Designing a minibinder against a DsrE family protein

The target is a DsrE family protein from unclassified Nitrospinota.

Target sequence: MKHVAVVIRKSPFNTCRNSEALRMTVGLTLADNAITVIFREEGVYTLLATQPSLIGSLGFDKHLETLQLLNVRVVAERESLEERKLSALKWDVERLARTEIARLLAEAEAIICY

Starting binder sequence: GSWRNFIINLTRNGNIFIIKDDVLLGQGPASSSELWKKLPKEIADLFKKIVKEYGDKAEIIIHPINEKDELEVILKYDDGTIETKIYKL

Predicted complex (target, then binder):
């Protein structure tokens, strides 16, 4: 078992990058890896609730659902949320301090940044 | 609706979006988005002014901070520096 951190730090808007990152992360679970997905900086916007007319247009919701069904650890950086005034999210994820995120990254055997 | 609980943002890749009452109402490229028309005129004018000055340098976050029509503008630069400005409508 390899401990892998997948870091998503860029905005989900006007790109398929975060959808592709989450799809790849689902794939990594099939190889007996212990995965932690970490949202930081503009990547935290991936976790927002959207009005019904926008659901599905962003392309990543089904991958997040799959990761949660697979009990993959999903974390949002607390400071990234606070600095952007975000309190409500669609997804019930762990909110860890930046220092705790640094510890997770230091302990990971592999880090994949998107 | 009431424009007392909102966030308006310019992302580093040039996308604008609006959160109102904790829900994303819309997003799109700043260059062609119709989202400017969804904002009250005074807020849209301020946002356009801030985007012109800082939009190539920083992520921009605008939100209300009190009942007196004051808005906080947060500029997050690529080097990690955060600058905050207060504007009155």
């Amino acid at each position: 078992m390899k401990h892998v951190a997948v870091v998503i730090r860029k905005s989900p808007f006007n790109t398929c990058r975060n959808s592709e990152a989450l799809r790849m992360t689902v794939g990594l679970t099939l190889a007996d890896n212990a995965i932690t997905v970490i949202f930081r900086e503009e990547g935290v916007y991936t976790l927002l609730a959207t009005q019904p007319s926008l659901i599905g247009s962003l392309g990543f919701d089904k991958h997040l659902e799959t990761l949660q069904l697979l009990n993959v650890r999903v974390v949002a950086e607390r400071e990234s949320l606070e600095e952007r005034k975000l309190s409500a999210l669609k997804w019930d994820v762990e909110r860890l301090a930046r220092t705790e995120i640094a510890r997770l990254l230091a302990e990971a055997e592999a880090i994949i940044c998107y | 609706g009431s424009w007392r609980n909102f966030i308006i943002n310019l992302t580093r890749n040039g996308n604008i979006f609006i959160i109102k009452d904790d829900v994303l109402l819309g997003q799109g490229p700043a260059s062609s988005s119709e989202l400017w028309k969804k904002l009250p005129k005074e807020i849209a004018d301020l946002f356009k002014k801030i985007v012109k000055e800082y939009g190539d340098k920083a992520e921009i976050i605008i939100h209300p901070i009190n009942e007196k029509d004051e808005l906080e503008v947060i500029l997050k630069y690529d080097d990690g520096t955060i600058e905050t400005k207060i504007y009155k409508l």

Every structure here, and every verdict on whether a substitution strengthens, weakens or preserves binding, comes from computation rather than measurement.

What happens when the first round makes N13A/H63N in the starting binder?

Predicted affinity falls sharply. In the starting design, the binder's loop residue Asn13 hydrogen bonds to the backbone of target Phe13, while His63, on the binder's fourth strand, rests against target Lys85. The variant cannot be placed reliably on the target, and the loss cannot be assigned to either substitution alone. The starting design remains the parent, the best design so far, on which the next round builds.

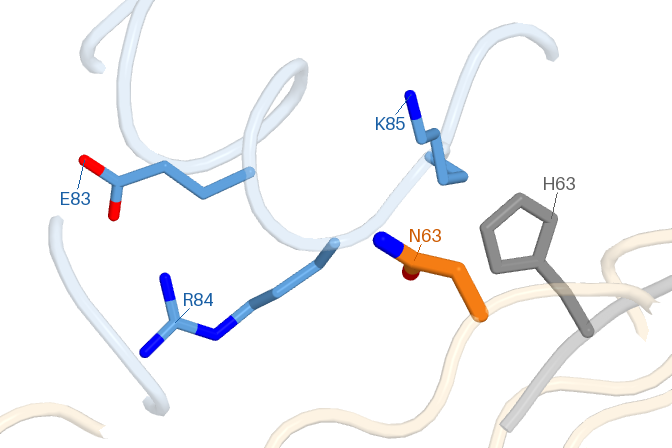
H63N near target Glu83, Arg84 and Lys85, with the old side chain in gray, the new one in orange and target residues in blue. Dashes in these pictures mark polar contacts in a single prediction; the description keeps to bonds found in a majority of the models.

How does K76W, on the binder's fifth strand, fare?

It gives a far poorer predicted binder. Binder Lys76 forms a salt bridge with target Glu83 and lies against target Arg84, despite their shared positive charge. With tryptophan, no dependable binding arrangement emerges. Removing the charge might ease repulsion from the arginine, but losing the salt bridge probably costs more.

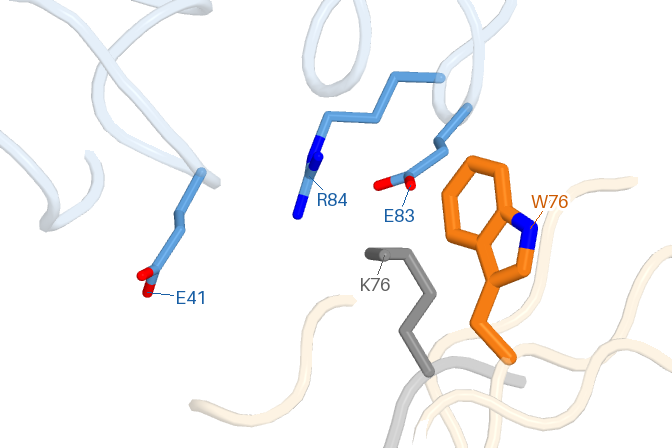
K76W with target Glu41, Glu83 and Arg84.

What does L25A do on the third strand?

Predicted affinity is essentially unchanged, and the parent is kept. Binder Leu25 only grazes target Gln51 and Leu54, and alanine does the same. The larger side chain appears to add little at this edge of the interface.

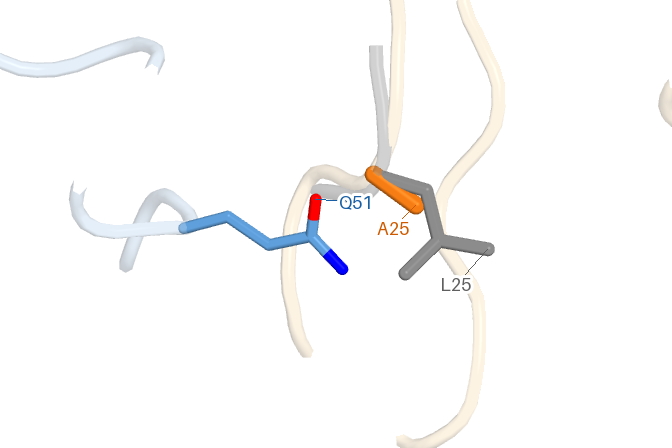
L25A beside target Gln51.

And what of L24W, one position earlier?

This variant is a much poorer predicted binder. Binder Leu24 nestles against target Phe13, Thr50 and Leu54, and its backbone hydrogen bonds to the backbones of target Ala49 and Gln51. Tryptophan keeps the contacts with Thr50, Leu54 and Gln51 but loses those with Phe13 and Ala49. Binder Val23 also parts from target Thr50 and Gln51, and binder Ile74 from target Lys85, although binder Thr11 gains contact with target Phe13. The large indole ring probably keeps the strand from sitting close enough to pair fully with the target backbone.

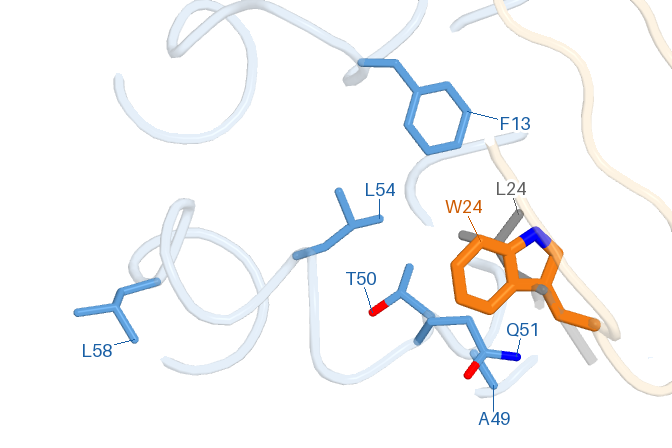
L24W among target Phe13, Ala49, Thr50, Gln51 and Leu54.

Does F17I, on the second strand, change the prediction?

Predicted affinity stays about level, so the substitution is not adopted. Like binder Phe17, isoleucine sits against the rings of target Phe13 and Tyr45. Binder Ile19 gains contact with target Tyr45, while binder Ile74 loses target Lys85. This aromatic patch seems to accept a hydrophobic partner without requiring another ring.

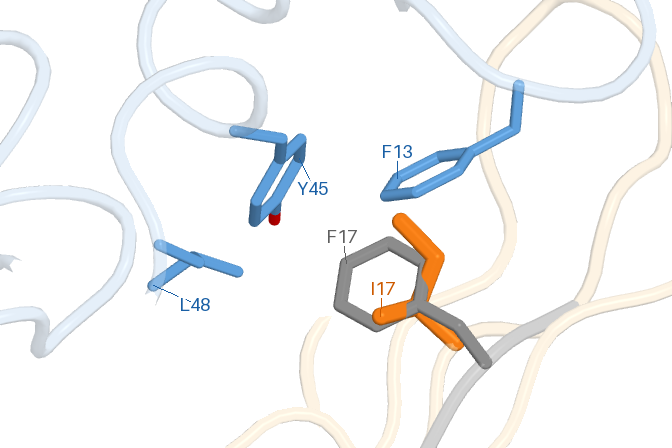
F17I with target Phe13, Tyr45 and Leu48.

What follows from H63W on the fourth strand?

Predicted affinity falls. Both histidine and tryptophan lie against target Lys85, so the contacts do not explain the difference. A larger, less polar ring may be less suited to this charged part of the target.

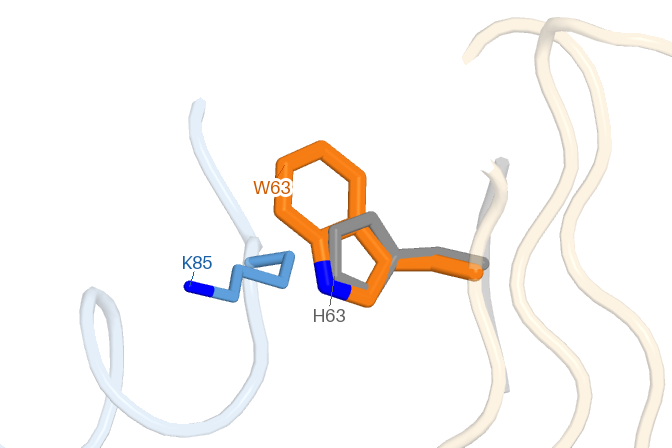
H63W beside target Lys85.

How does the binder respond to N9A on its first strand?

It becomes a better predicted binder, and this variant is the new parent. Binder Asn9 presses against target Tyr45 and hydrogen bonds to it, whereas alanine hardly reaches it. A polar group must shed water to enter an interface, and this hydrogen bond may not have repaid that cost. Alanine may also leave the tyrosine more room, though the contacts establish neither explanation.

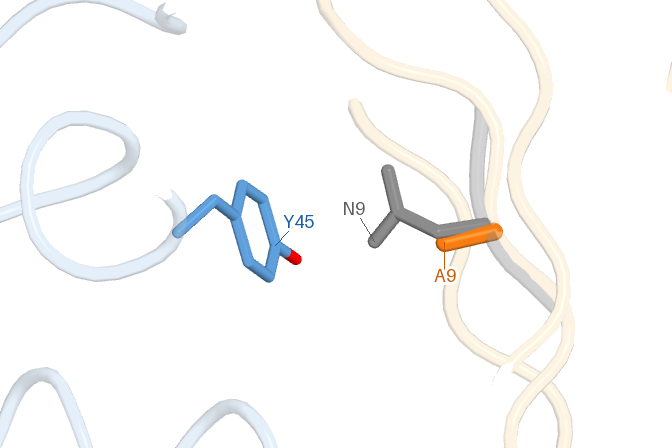
N9A beside target Tyr45.

With Ala9 in place, what is the effect of E59K on the fourth strand?

Predicted affinity drops steeply. Binder Glu59 hydrogen bonds to target Tyr45 and forms a salt bridge with target Arg84, while also lying against the similarly charged target Glu42. Lysine could in principle pair with Glu42, yet the variant has no reliable placement. Reversing the charge probably sacrifices both favorable interactions and adds repulsion from Arg84.

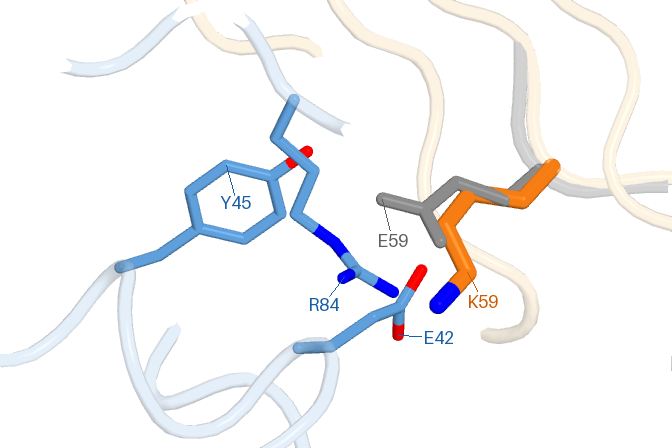
E59K laid onto the parent's pose, with target Glu42, Tyr45 and Arg84.

What comes of R12Q, in the loop after the first strand?

The result is a far poorer predicted binder. Binder Arg12 touches target Glu42 and makes a backbone hydrogen bond to it, and glutamine preserves both contacts, leaving the loss unexplained. One possibility is that arginine's positive charge helps offset the closeness of target Glu42 to binder Glu59.

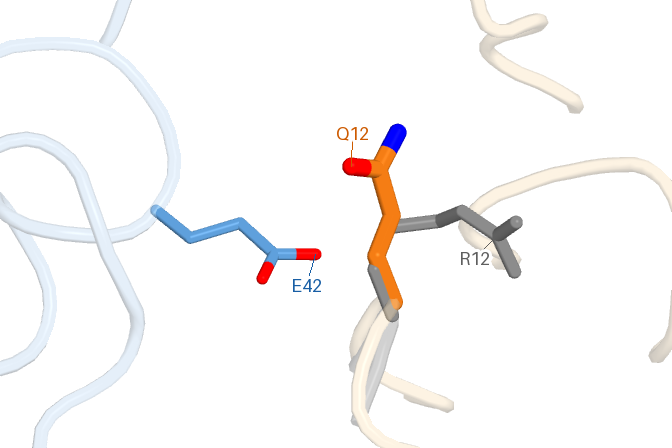
R12Q beside target Glu42.

Back at binder position 59, what does E59S do?

Predicted affinity falls a long way, and the variant's position on the target is uncertain. Serine removes the repulsion from target Glu42, but it cannot form a salt bridge with target Arg84 and is probably too short to reach target Tyr45. Since a neutral residue fares badly too, the earlier lysine result likely reflects the loss of glutamate's interactions as well as any harm from a positive charge.

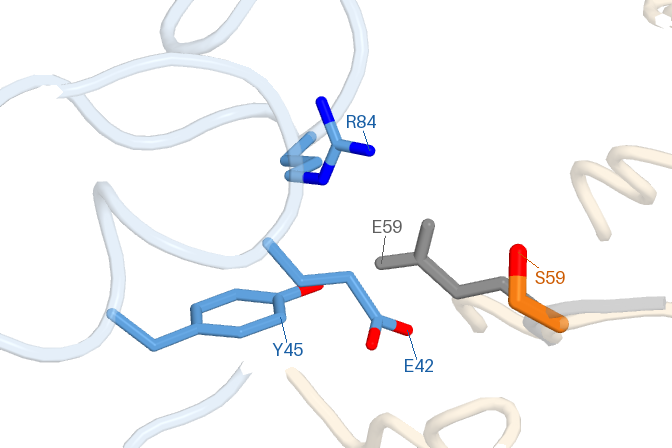
E59S laid onto the parent's pose, with target Glu42, Tyr45 and Arg84.

How does K76L compare with the parent?

It is a much poorer predicted binder. The modelled binder adopts a different pose, in which Leu76 touches target Lys2 instead of Glu83 and Arg84. Leucine is smaller than tryptophan, so bulk alone is an unlikely explanation for the two losses at this position. Both remove the salt bridge to target Glu83, which may help hold the binder in place.

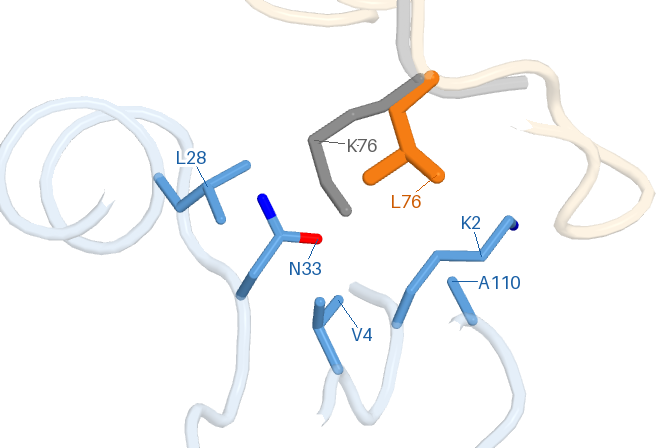
K76L with the parent laid onto the variant's pose, showing target Lys2, Val4, Leu28, Asn33 and Ala110.

What happens when Q27N/I61Y are made together?

There is a large fall in predicted affinity. In the parent, Gln27 on the third strand leans on target Phe13, and Ile61 on the fourth leans on target Arg84. No trustworthy complex is found for the variant. A shorter amide might lose its reach, and a tyrosine might crowd the arginine, but this round cannot separate the two effects.

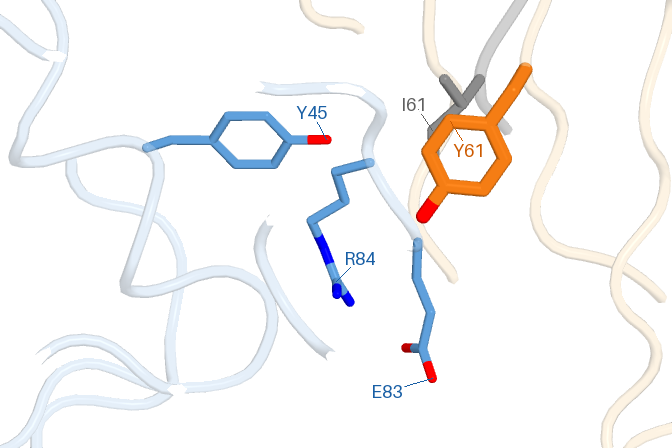
I61Y with target Tyr45, Glu83 and Arg84.

Where does L10G, on the first strand, leave the design?

It leaves a far poorer predicted binder. Binder Leu10 merely brushes target Glu42, and glycine makes no consistent contact, yet the whole binder shifts. Binder Ile7 loses target Lys85, binder Thr11 loses target Ser11, and binder Arg12 loses its backbone hydrogen bond to target Glu42. New contacts with target Asn14, Tyr45 and Ser87 do not compensate. Glycine is flexible and generally unfavorable in strands, so leucine probably matters by supporting the fold that positions its neighbors.

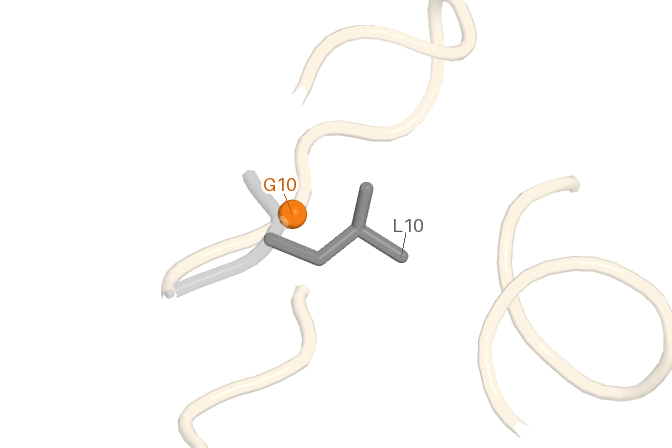
L10G, with no target residue close enough to be drawn.

What does the second strand's I19V bring?

Predicted affinity rises, and Val19 joins Ala9 in the parent. Isoleucine and valine both rest against target Leu48, so the contacts offer no clear cause. Valine keeps the branched shape that suits a strand, and being one carbon smaller may let it fit more comfortably.

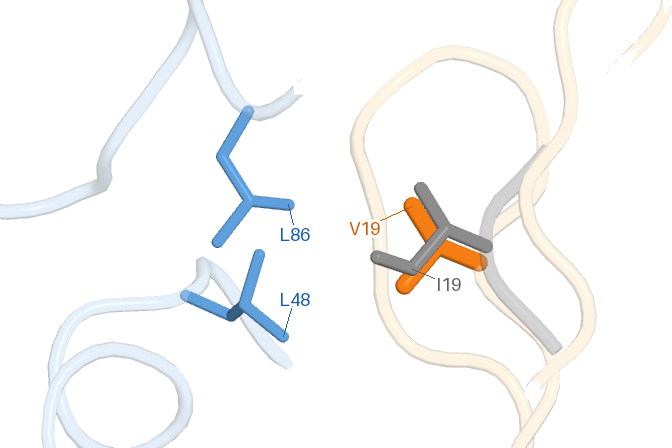
I19V with target Leu48 and Leu86.

How does Q27G play out on this parent?

The variant is a poorer predicted binder. Here binder Gln27 both lies against target Phe13 and hydrogen bonds to the backbone of target Asn14. Glycine loses that bond and scarcely meets Phe13. Binder Pro29 gains contact with target Asn14, but binder Val19 loses target Leu48. Glutamine's length and amide tip seem useful, which is also compatible with the earlier paired round that shortened it.

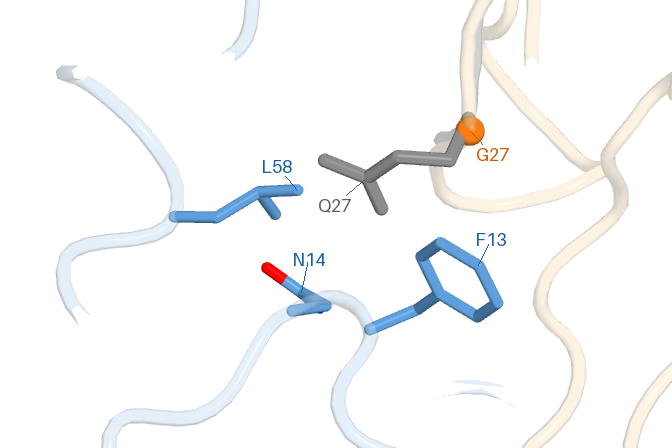
Q27G with target Phe13, Asn14 and Leu58.

What is the outcome of N13D/L24V?

Predicted affinity rises, and both substitutions pass into the parent. Binder Asn13, by now only in glancing contact with target Ser11 and Phe13, gives way to an aspartate that forms a salt bridge with target Arg17. Binder Val24 keeps the backbone hydrogen bonds to target Ala49 and Gln51 and the contacts with target Phe13 and Thr50, while exchanging target Leu54 for Leu48. Elsewhere, binder Thr11 loses target Tyr45 and binder Val19 loses target Leu48. The new charge pair and the compact, strand-favoring valine are both plausible contributors, but neither is tested alone.

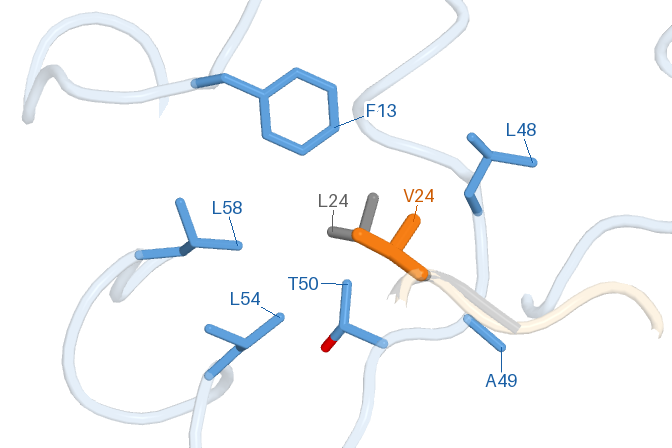
L24V among target Phe13, Leu48, Ala49, Thr50 and Leu54.

How about the pair F17M/E59D?

Predicted affinity falls heavily. The parent's Phe17 covers target Phe13 and Tyr45, and its Glu59 links target Tyr45 and Arg84, whereas the variant cannot be positioned with any certainty. Aspartate keeps the charge but may be too short to serve both partners, and flexible methionine may cover the rings less well. Either substitution, or both, could be responsible.

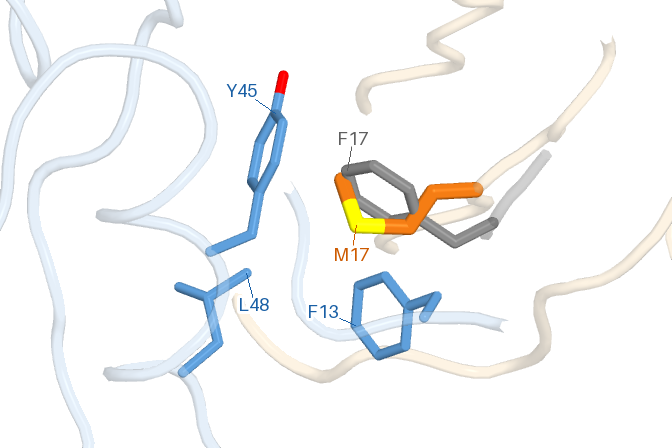
F17M with target Phe13, Tyr45 and Leu48.

What does G26D do on the third strand?

The variant is about as good a predicted binder as the parent, which is retained. Glycine and aspartate alike only skim target Leu54, and the added charge finds no partner on the target.

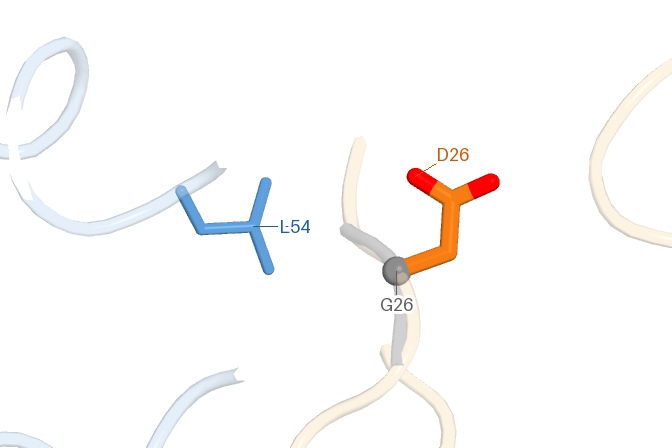
G26D beside target Leu54.

Which design comes out best overall?

It is the one carrying N9A/N13D/I19V/L24V, a far better predicted binder than the starting design, with a confidently modelled interface.

Final binder sequence: GSWRNFIIALTRDGNIFIVKDDVVLGQGPASSSELWKKLPKEIADLFKKIVKEYGDKAEIIIHPINEKDELEVILKYDDGTIETKIYKL

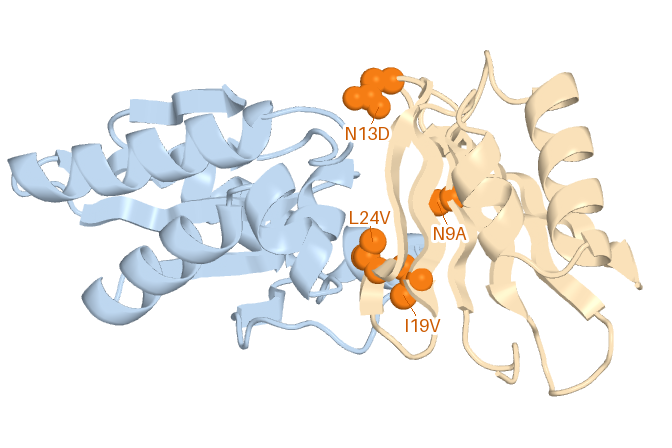
The whole final complex, with the target in pale blue, the binder in pale orange and the side chains that differ from the start as orange spheres.

So what does this target want from a binder?

The predictions favor a binder strand that pairs with the backbone of target Ala49 and Gln51, with valine or leucine at binder position 24. They favor a hydrophobic residue at binder position 17, either phenylalanine or isoleucine, over target Phe13 and Tyr45, with binder Asn15 and Gln27 meeting target Phe13 and Asn14. Smaller side chains are preferred at two nearby binder positions: alanine over asparagine at 9, and valine over isoleucine at 19.

Around this patch, the predictions favor matched charges. Binder Glu59 engages target Arg84 and Tyr45, and binder Lys76 pairs with target Glu83. Binder Asp13 pairs with target Arg17, though its benefit is seen only together with Val24, and binder Glu72 pairs with target Lys85 but is never varied.

The changes to avoid, by these predictions, are replacing binder Glu59 or Lys76, swapping Arg12 for glutamine, placing tryptophan at 24 or 63, and placing glycine at 10 or 27. Binder positions 25 and 26 look more forgiving, accepting alanine and aspartate respectively with little change in predicted affinity.